# Mutations in a minibinder against a COQ10 START domain protein

A loop lysine, with a charged tip on a long aliphatic stem, stands out beside the hydrophobic residues of this site. The target is the coenzyme Q-binding protein COQ10 START domain-containing protein from Methylococcales.

Target sequence: MSSFHKQVTVHYTADQMYELVNDINAYSTFIPLCVSSEVHEQDHKLRATIKIAKGKIGFGFTTVNTMEKGRSITMNLENGPFKTLKGVWQFNPLGTEECIISLHFDFDFSNKLLGVALGGLFKQLCDSMVESFRKQAAVRYG

Starting minibinder, 64 residues: DFFEAFIIVAEGLEELMEENGDDPDDEDELEEFMVRQLKNAGFDEEDIEEIVEFFREALEELFQ

Modelled complex:
């Protein structure tokens, strides 16, 4: 079992950052390594499919997302090269114009080979996502 | 499509490792298996070589 955790304080409200992070269709326009991102509803479940790549090496995964508006997004694995994957975004207000955004993932790849081969790429994605949202907030909100 | 190749390799390796129990004991067998699966899926030799080379480094690390 591997894990990733990162948090940053930003000068934007929790509602603002929640809306930015939950706009999954926009990810491929500003997140490095994300080459496509889609959201669709099937069987009354909200699904997000993310494809990441560095050069010709990449993979895709799909999560079923559960949201607590303005506070959290929980991502549970539906499809991908993982034995297990669970992620959580949290948006914690810090006064009236700031919040702490945090990302946590627990994951195991389907086998050891995939873990050795792709673990670094996935952690790079997670790290770049947090930084990309911090930067994109300035683009979207000023 | 590189994403399809990845899924094919991941699913095939998972099945092969289940059949052998724990870890594979033959790096060449795993590589030959990857090549077979990708050929059966219709990938050309250039793409197969790139995909296998990517995983070869991981195989070397795994068997060290």
């Amino acid at each position: 079992m591997s894990s990733f955790h990162k948090q940053v304080t930003v000068h934007y409200t929790a509602d603002q950052m929640y809306e930015l992070v939950n706009d999954i269709n926009a990810y491929s326009t500003f997140i490095p390594l994300c080459v496509s991102s889609e959201v669709h509803e099937q069987d009354h479940k909200l699904r997000a499919t993310i494809k990441i790549a560095k050069g010709k090496i990449g993979f895709g995964f799909t999560t079923v997302n559960t949201m607590e508006k303005g506070r959290s997004i929980t991502m549970n694995l539906e499809n991908g090269p993982f034995k297990t994957l669970k992620g959580v975004w949290q948006f914690n207000p810090l006064g009236t114009e700031e919040c702490i955004i945090s990302l946590h993932f627990d994951f195991d790849f389907s086998n050891k080979l995939l873990g050795v081969a792709l673990g670094g790429l996935f952690k790079q994605l997670c790290d770049s996502m947090v930084e990309s949202f911090r930067k994109q907030a300035a683009v979207r909100y000023g | 499509d590189f994403f399809e190749a990845f899924i094919i390799v991941a699913e095939g390796l998972e099945e092969l490792m289940e059949e052998n129990g724990d870890d594979p004991d033959d790096e060449d067998e795993l590589e030959e298996f990857m090549v077979r699966q990708l050929k059966n899926a219709g990938f050309d030799e250039e793409d197969i070589e790139e995909i296998v080379e990517f995983f070869r480094e991981a195989l070397e690390e795994l068997f060290q």

All structures and binding outcomes here are computed predictions, and none is measured. Each mutant is made from, and compared with, the best design so far, called the template. The starting design has no reliable placement on the target.

## F3Q+E14L+D23W

If F3Q+E14L+D23W is introduced, the predicted verdict for binding is impairment. Binder helix 1 loses a ring and a charge, and a loop gains tryptophan. Neither design docks reliably, so contacts cannot explain the result. The start remains the template.

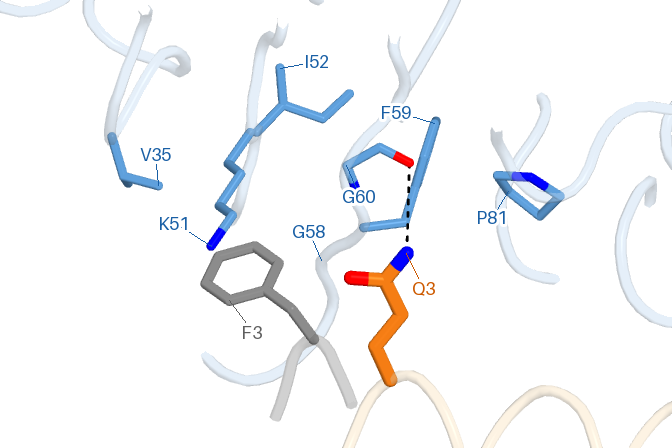
F3Q near target Val35, Lys51, Gly58 and Phe59, with the old side chain gray, the new one orange and target residues blue. In every panel, a dashed line is a polar contact in that particular model; only those that persist from model to model count as bonds in the text.

## E14S+V35T

Against the target, E14S+V35T makes for a better predicted binder and becomes the template. The binder now docks, with Ser14 grazing target Ser110 and Asn111, while its Thr35 in helix 2 makes no lasting contact. Serine may fit beside that loop more easily than glutamate, although neither mutation is isolated.

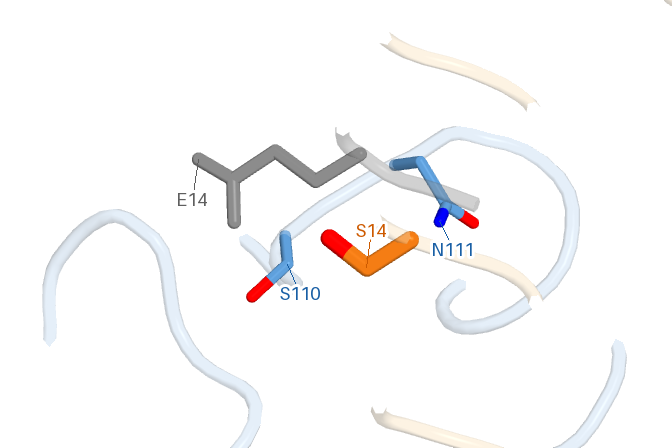
E14S beside target Ser110 and Asn111.

## F55I+L62F

For the F55I+L62F mutant, predicted binding deteriorates sharply. In the template's helix 3, Phe55 rests on target Ala117, and Leu62 on target Lys112 and Leu113. The mutant loses its defined placement, perhaps because the reshaped hydrophobic face fits poorly, and is dropped.

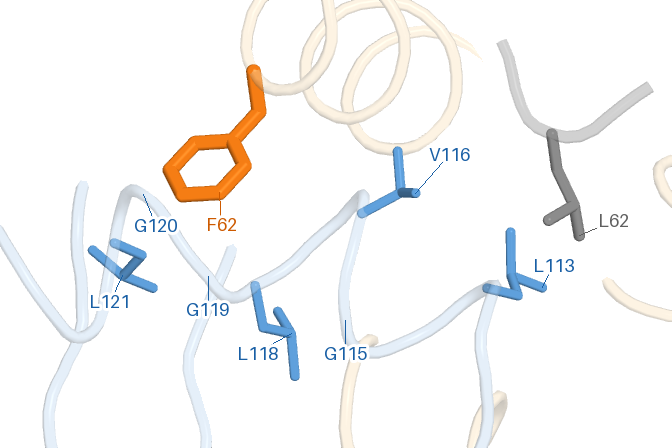
L62F, overlaid on the template's pose, near target Leu113, Val116 and Leu118.

## E11N+F55L

With E11N+F55L, the computed verdict is essentially no change, and the template stays. Binder Asn11 gains a hydrogen bond to target Asn111, and binder Glu50 a salt bridge to target Lys56. Losses may offset these gains: binder position 55 leaves target Ala117, Phe54 leaves target Leu118, and Phe3 leaves target Val35 and Lys51.

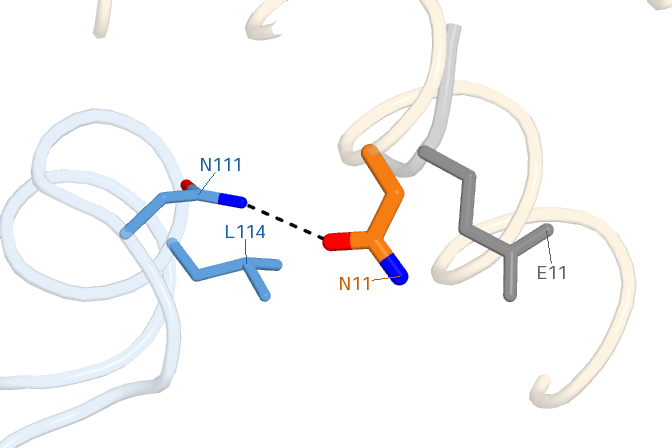
E11N near target Asn111 and Leu114, with the template overlaid on the new pose.

## F3I+M17N

F3I+M17N makes for a worse predicted binder and is not kept. Template Phe3 lies against target Val35, Lys51, Gly58 and Phe59, and Met17 against target Leu113. Docking becomes uncertain, plausibly because removing the ring and introducing a polar amide weakens packing at both ends of helix 1.

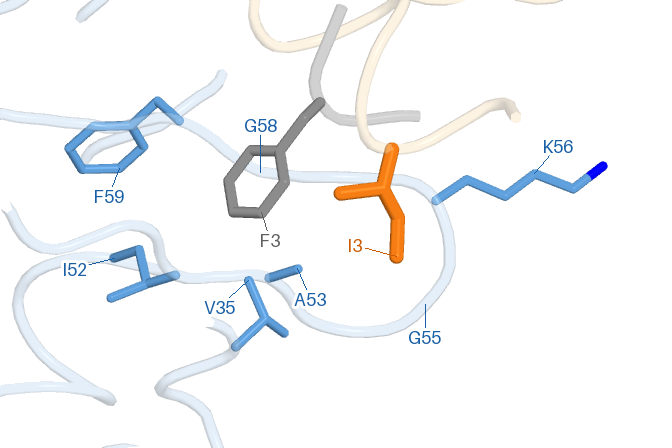
F3I near target Val35, Gly58 and Phe59.

## F6I+E50F

For F6I+E50F, modelled binding improves, and both mutations carry forward. Binder Phe50 keeps the glutamate's contact with target Lys56 and adds Ile57, and its ring plausibly suits those aliphatic surfaces. Binder Ile6 retains target Ile57 but gives up Gly58 and Leu118, and binder Phe54 also leaves Leu118. The two mutations' contributions cannot be separated.

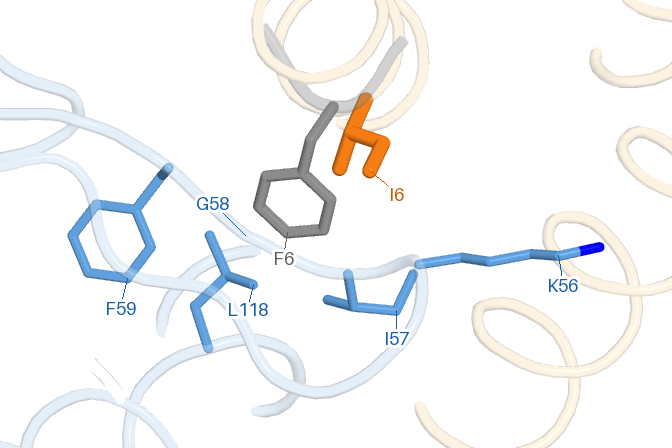
F6I near target Ile57, Gly58 and Leu118.

## F55L+L62A

If F55L+L62A is introduced, the expected verdict is severe impairment, so the template stands. Its Phe55 meets target Leu113 and its Leu62 meets target Lys112 and Val116, whereas the mutant has no dependable placement. Since F55L is tolerated alongside E11N, shortening Leu62 is the likelier cause.

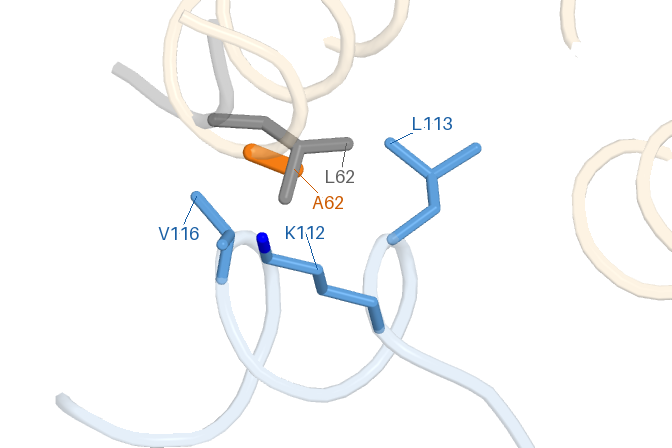
L62A beside target Lys112, Leu113 and Val116.

## I7V+L13N

Against the target, I7V+L13N makes for a worse modelled binder and is discarded. Shortening binder Ile7 removes its contact with target Pro81. Binder Asn13 still meets target Leu113, but sets a polar amide against a hydrocarbon surface. Either change could outweigh the new contact between binder Ala58 and target Val116.

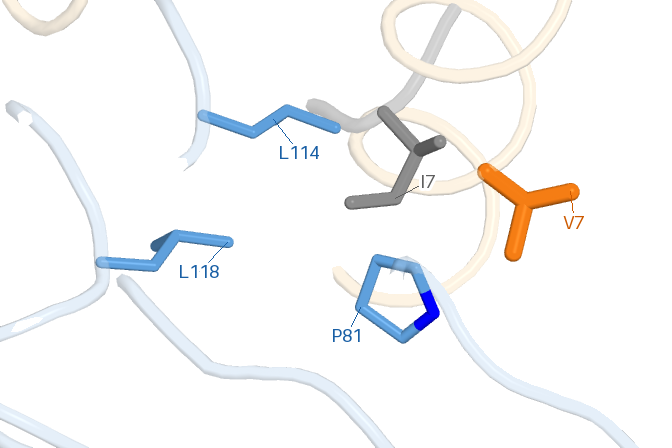
I7V near target Pro81, Leu114 and Leu118.

## E11N+Q37E

For the E11N+Q37E mutant, predicted binding improves, giving a new template. Binder Glu11 only brushes target Asn111, whereas Asn11 hydrogen-bonds to it, as in the earlier E11N mutant. That bond plausibly helps, despite binder Phe3 leaving target Lys51. Binder position 37 has no persistent contact before or after, but an indirect contribution remains possible.

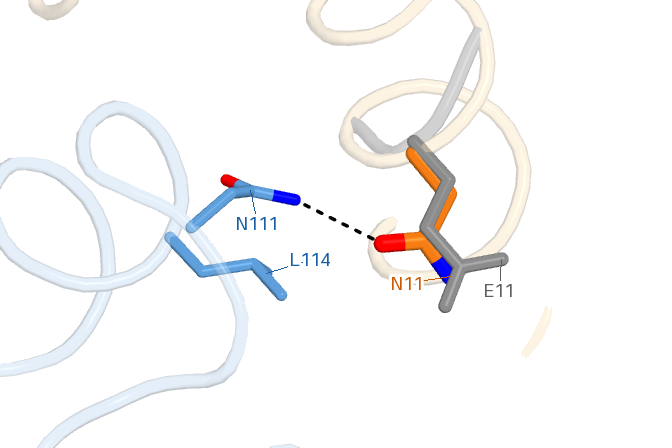
E11N beside target Asn111 and Leu114.

## F2Q+S14P+D47H

With F2Q+S14P+D47H, the predicted verdict is severe impairment, and none is retained. Binder Gln2 loses the phenylalanine's contact with target Lys56, and His47 touches that lysine without the aspartate's salt bridge. Binder Pro14 may distort helix 1: it only skims target Asn111, the Asn11 hydrogen bond disappears, and Ile7 leaves target Pro81. Added packing by binder Phe3 and Ile6 does not appear to compensate.

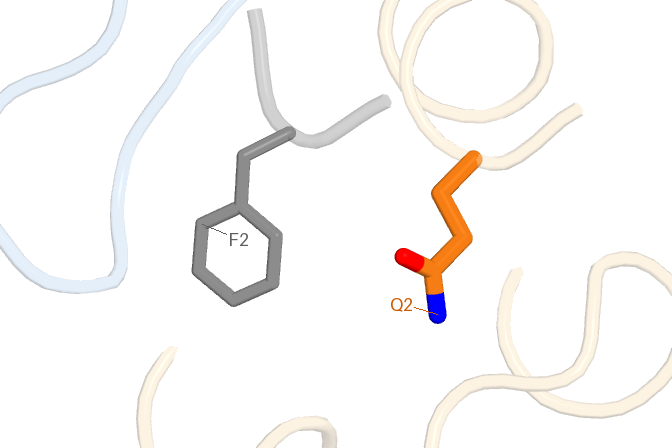
F2Q, with the template overlaid on the new pose and no target residue close enough to draw.

## A10Y+F55Y

A10Y+F55Y makes for a much worse predicted binder and is set aside. Template Ala10 sits against target Leu114, and Phe55 against target Leu113, but the mutant no longer docks convincingly. Tyrosine may be too large for the alanine's space, although the added hydroxyl at position 55 could also cost.

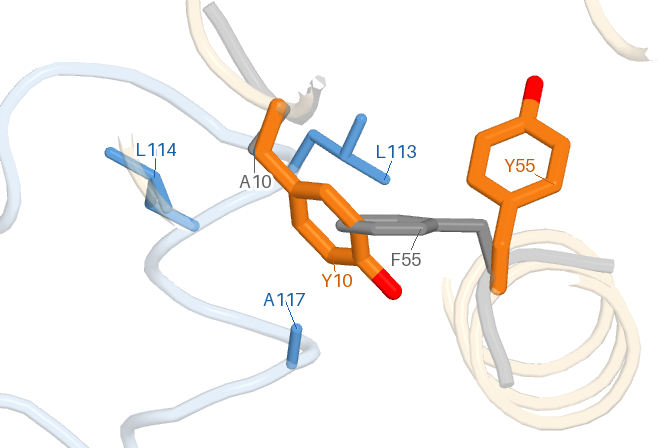
A10Y+F55Y near target Leu113, Leu114 and Ala117.

## F2V+L13A

For F2V+L13A, computed binding improves, and the mutant becomes the template. Both side chains shrink: binder position 2 releases target Lys56, and position 13 now only grazes target Leu113. Binder Ala10 also leaves target Leu114. However, binder Asp1 gains a salt bridge to target Lys51, Phe3 reaches target Ile57, and Ile7 reaches target Phe59, suggesting that helix 1 settles differently.

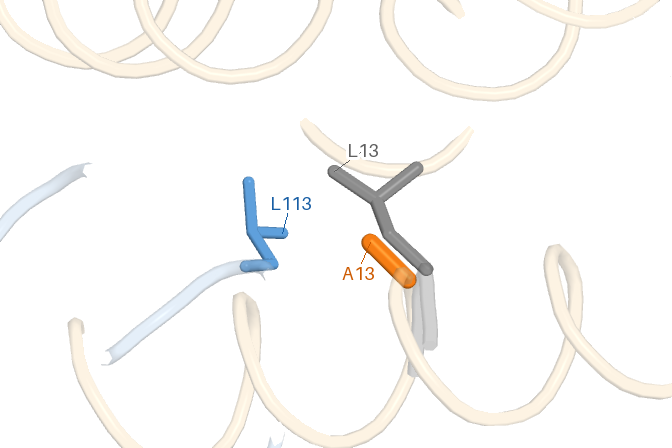
L13A beside target Leu113.

## E4D+A58Q

If E4D+A58Q is introduced, the modelled verdict is severe impairment, leaving the template unchanged. Binder position 4 makes no stable contact either way, while Gln58 meets target Val116 and Ala117 as alanine does. Its bulk may shift the binder, whose Ile7 loses target Phe59 and Leu114 and whose Asp1 loses its salt bridge, even as Ile6 and Ala10 gain contacts.

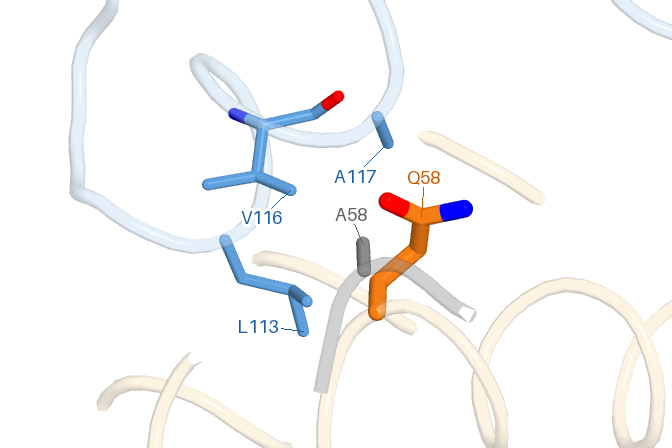
A58Q near target Leu113, Val116 and Ala117.

## F3P+F43R+F55L

Against the target, F3P+F43R+F55L makes for a better predicted binder, and all three carry forward. Binder Pro3 keeps target Gly58 but loses Ala53 and Ile57. Binder Leu55 draws back from target Leu113 and Ala117, and loop position 43 stays off the interface.

Binder Ala10 gains target Leu113 and Leu114, while binder Asp1, Asp47 and Phe54 each lose an interaction. Proline is generally tolerated in a helix's first turn, but the contacts do not clearly explain the gain.

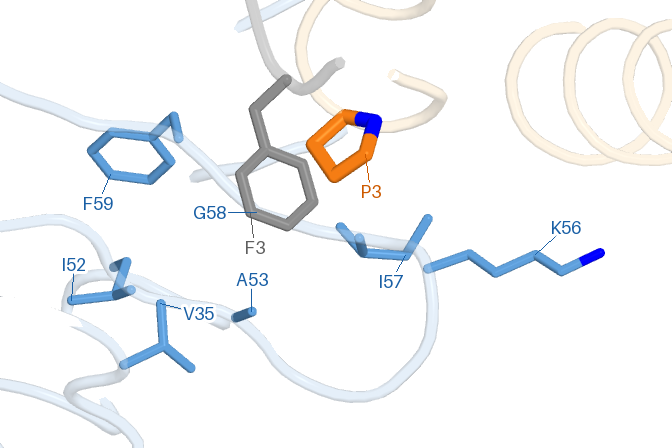
F3P near target Ala53, Ile57 and Gly58.

## I7Y+D47S

For the I7Y+D47S mutant, predicted binding deteriorates greatly, and the template holds. Binder Tyr7 keeps target Pro81 and Leu114 but loses Phe59, and uncharged Ser47 forfeits the salt bridge to target Lys56. Either loss may outweigh the new contacts of binder Phe54 and Leu62 with target Leu118 and Leu113, respectively.

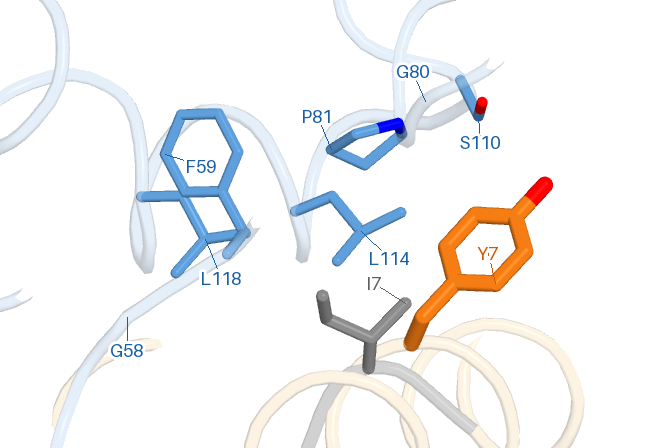
I7Y near target Phe59, Pro81 and Leu114.

## A13F+E61D

With A13F+E61D, the expected verdict is severe impairment, and neither is kept. Binder Phe13 only brushes target Leu113, as alanine does, while the shorter Asp61 loses most of the glutamate's contact with target Val116. Unused bulk and reduced reach may matter, but these modest changes hardly explain so large a decline.

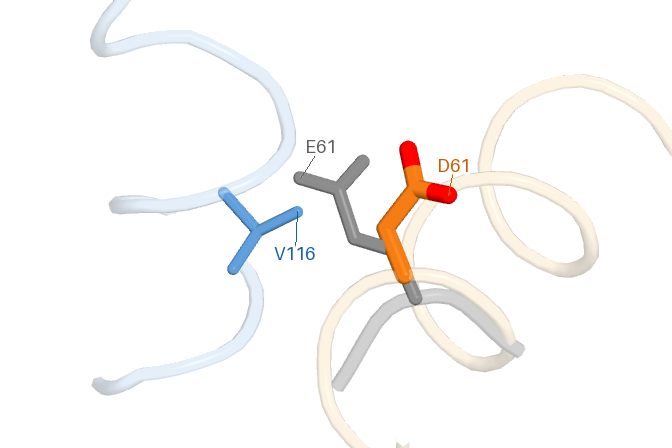
E61D beside target Val116.

## I6V+F50L

I6V+F50L makes for an essentially unchanged predicted binder, so the template is retained. Binder Leu50 covers target Lys56 and Ile57 as phenylalanine does, suggesting that a ring is unnecessary, and position 6 remains marginal. Binder Phe54 gains target Leu118, while Ile7 loses target Leu114.

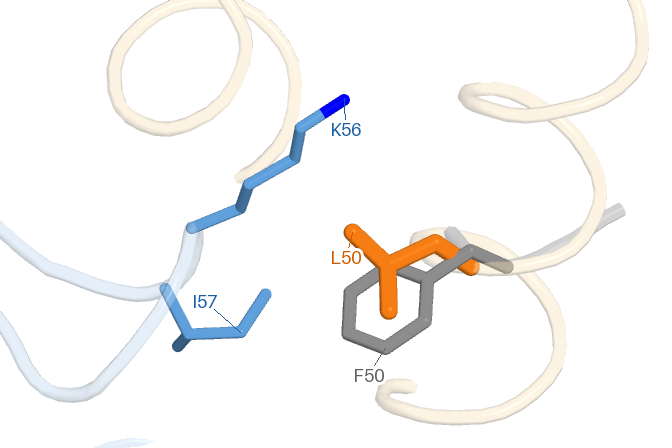
F50L beside target Lys56 and Ile57.

## The retained mutations and the target's preferences

The best design is F2V+F3P+F6I+E11N+L13A+E14S+V35T+Q37E+F43R+E50F+F55L. It is predicted to bind far better than the start, with a confidently modelled interface.

Final sequence: DVPEAIIIVANGASELMEENGDDPDDEDELEEFMTRELKNAGRDEEDIEFIVEFLREALEELFQ

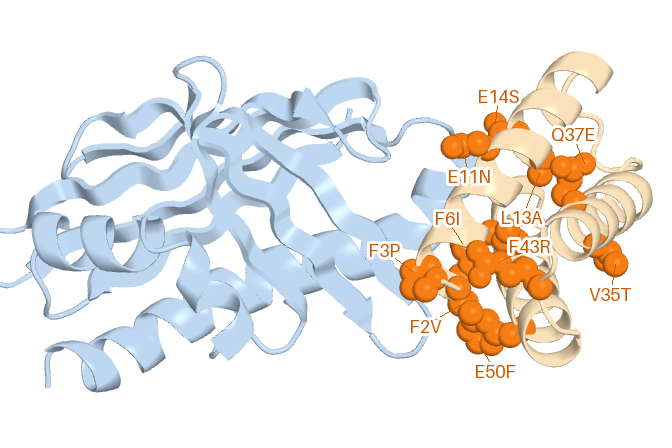
The final complex, with the target pale blue, the binder pale orange and side chains that differ from the start as orange spheres.

The predictions favor a largely hydrophobic face on binder helices 1 and 3, although mutations come in groups and individual preferences remain inferences. In helix 1, they favor aliphatic Ile7 against target Phe59, Pro81 and Leu114, small Ala10 against target Leu113 and Leu114, and neutral, polar Asn11 and Ser14 at target Asn111. Compact residues suffice at binder positions 2, 3 and 13.

In helix 3, they favor acidic Asp47 paired with target Lys56, and phenylalanine or leucine at position 50 over target Lys56 and Ile57. Binder Phe54 spans target Ile57 and Ala117, while small Ala58, aliphatic Leu59 and Leu62, and the long Glu61 side chain cover the target helix from Lys112 to Ala117.

The predictions disfavor mutants that add bulk at binder positions 7, 10, 13 or 58, put proline at 14, remove the charge at 47, shorten Ile7 or Glu61, or replace Leu62 with alanine or phenylalanine.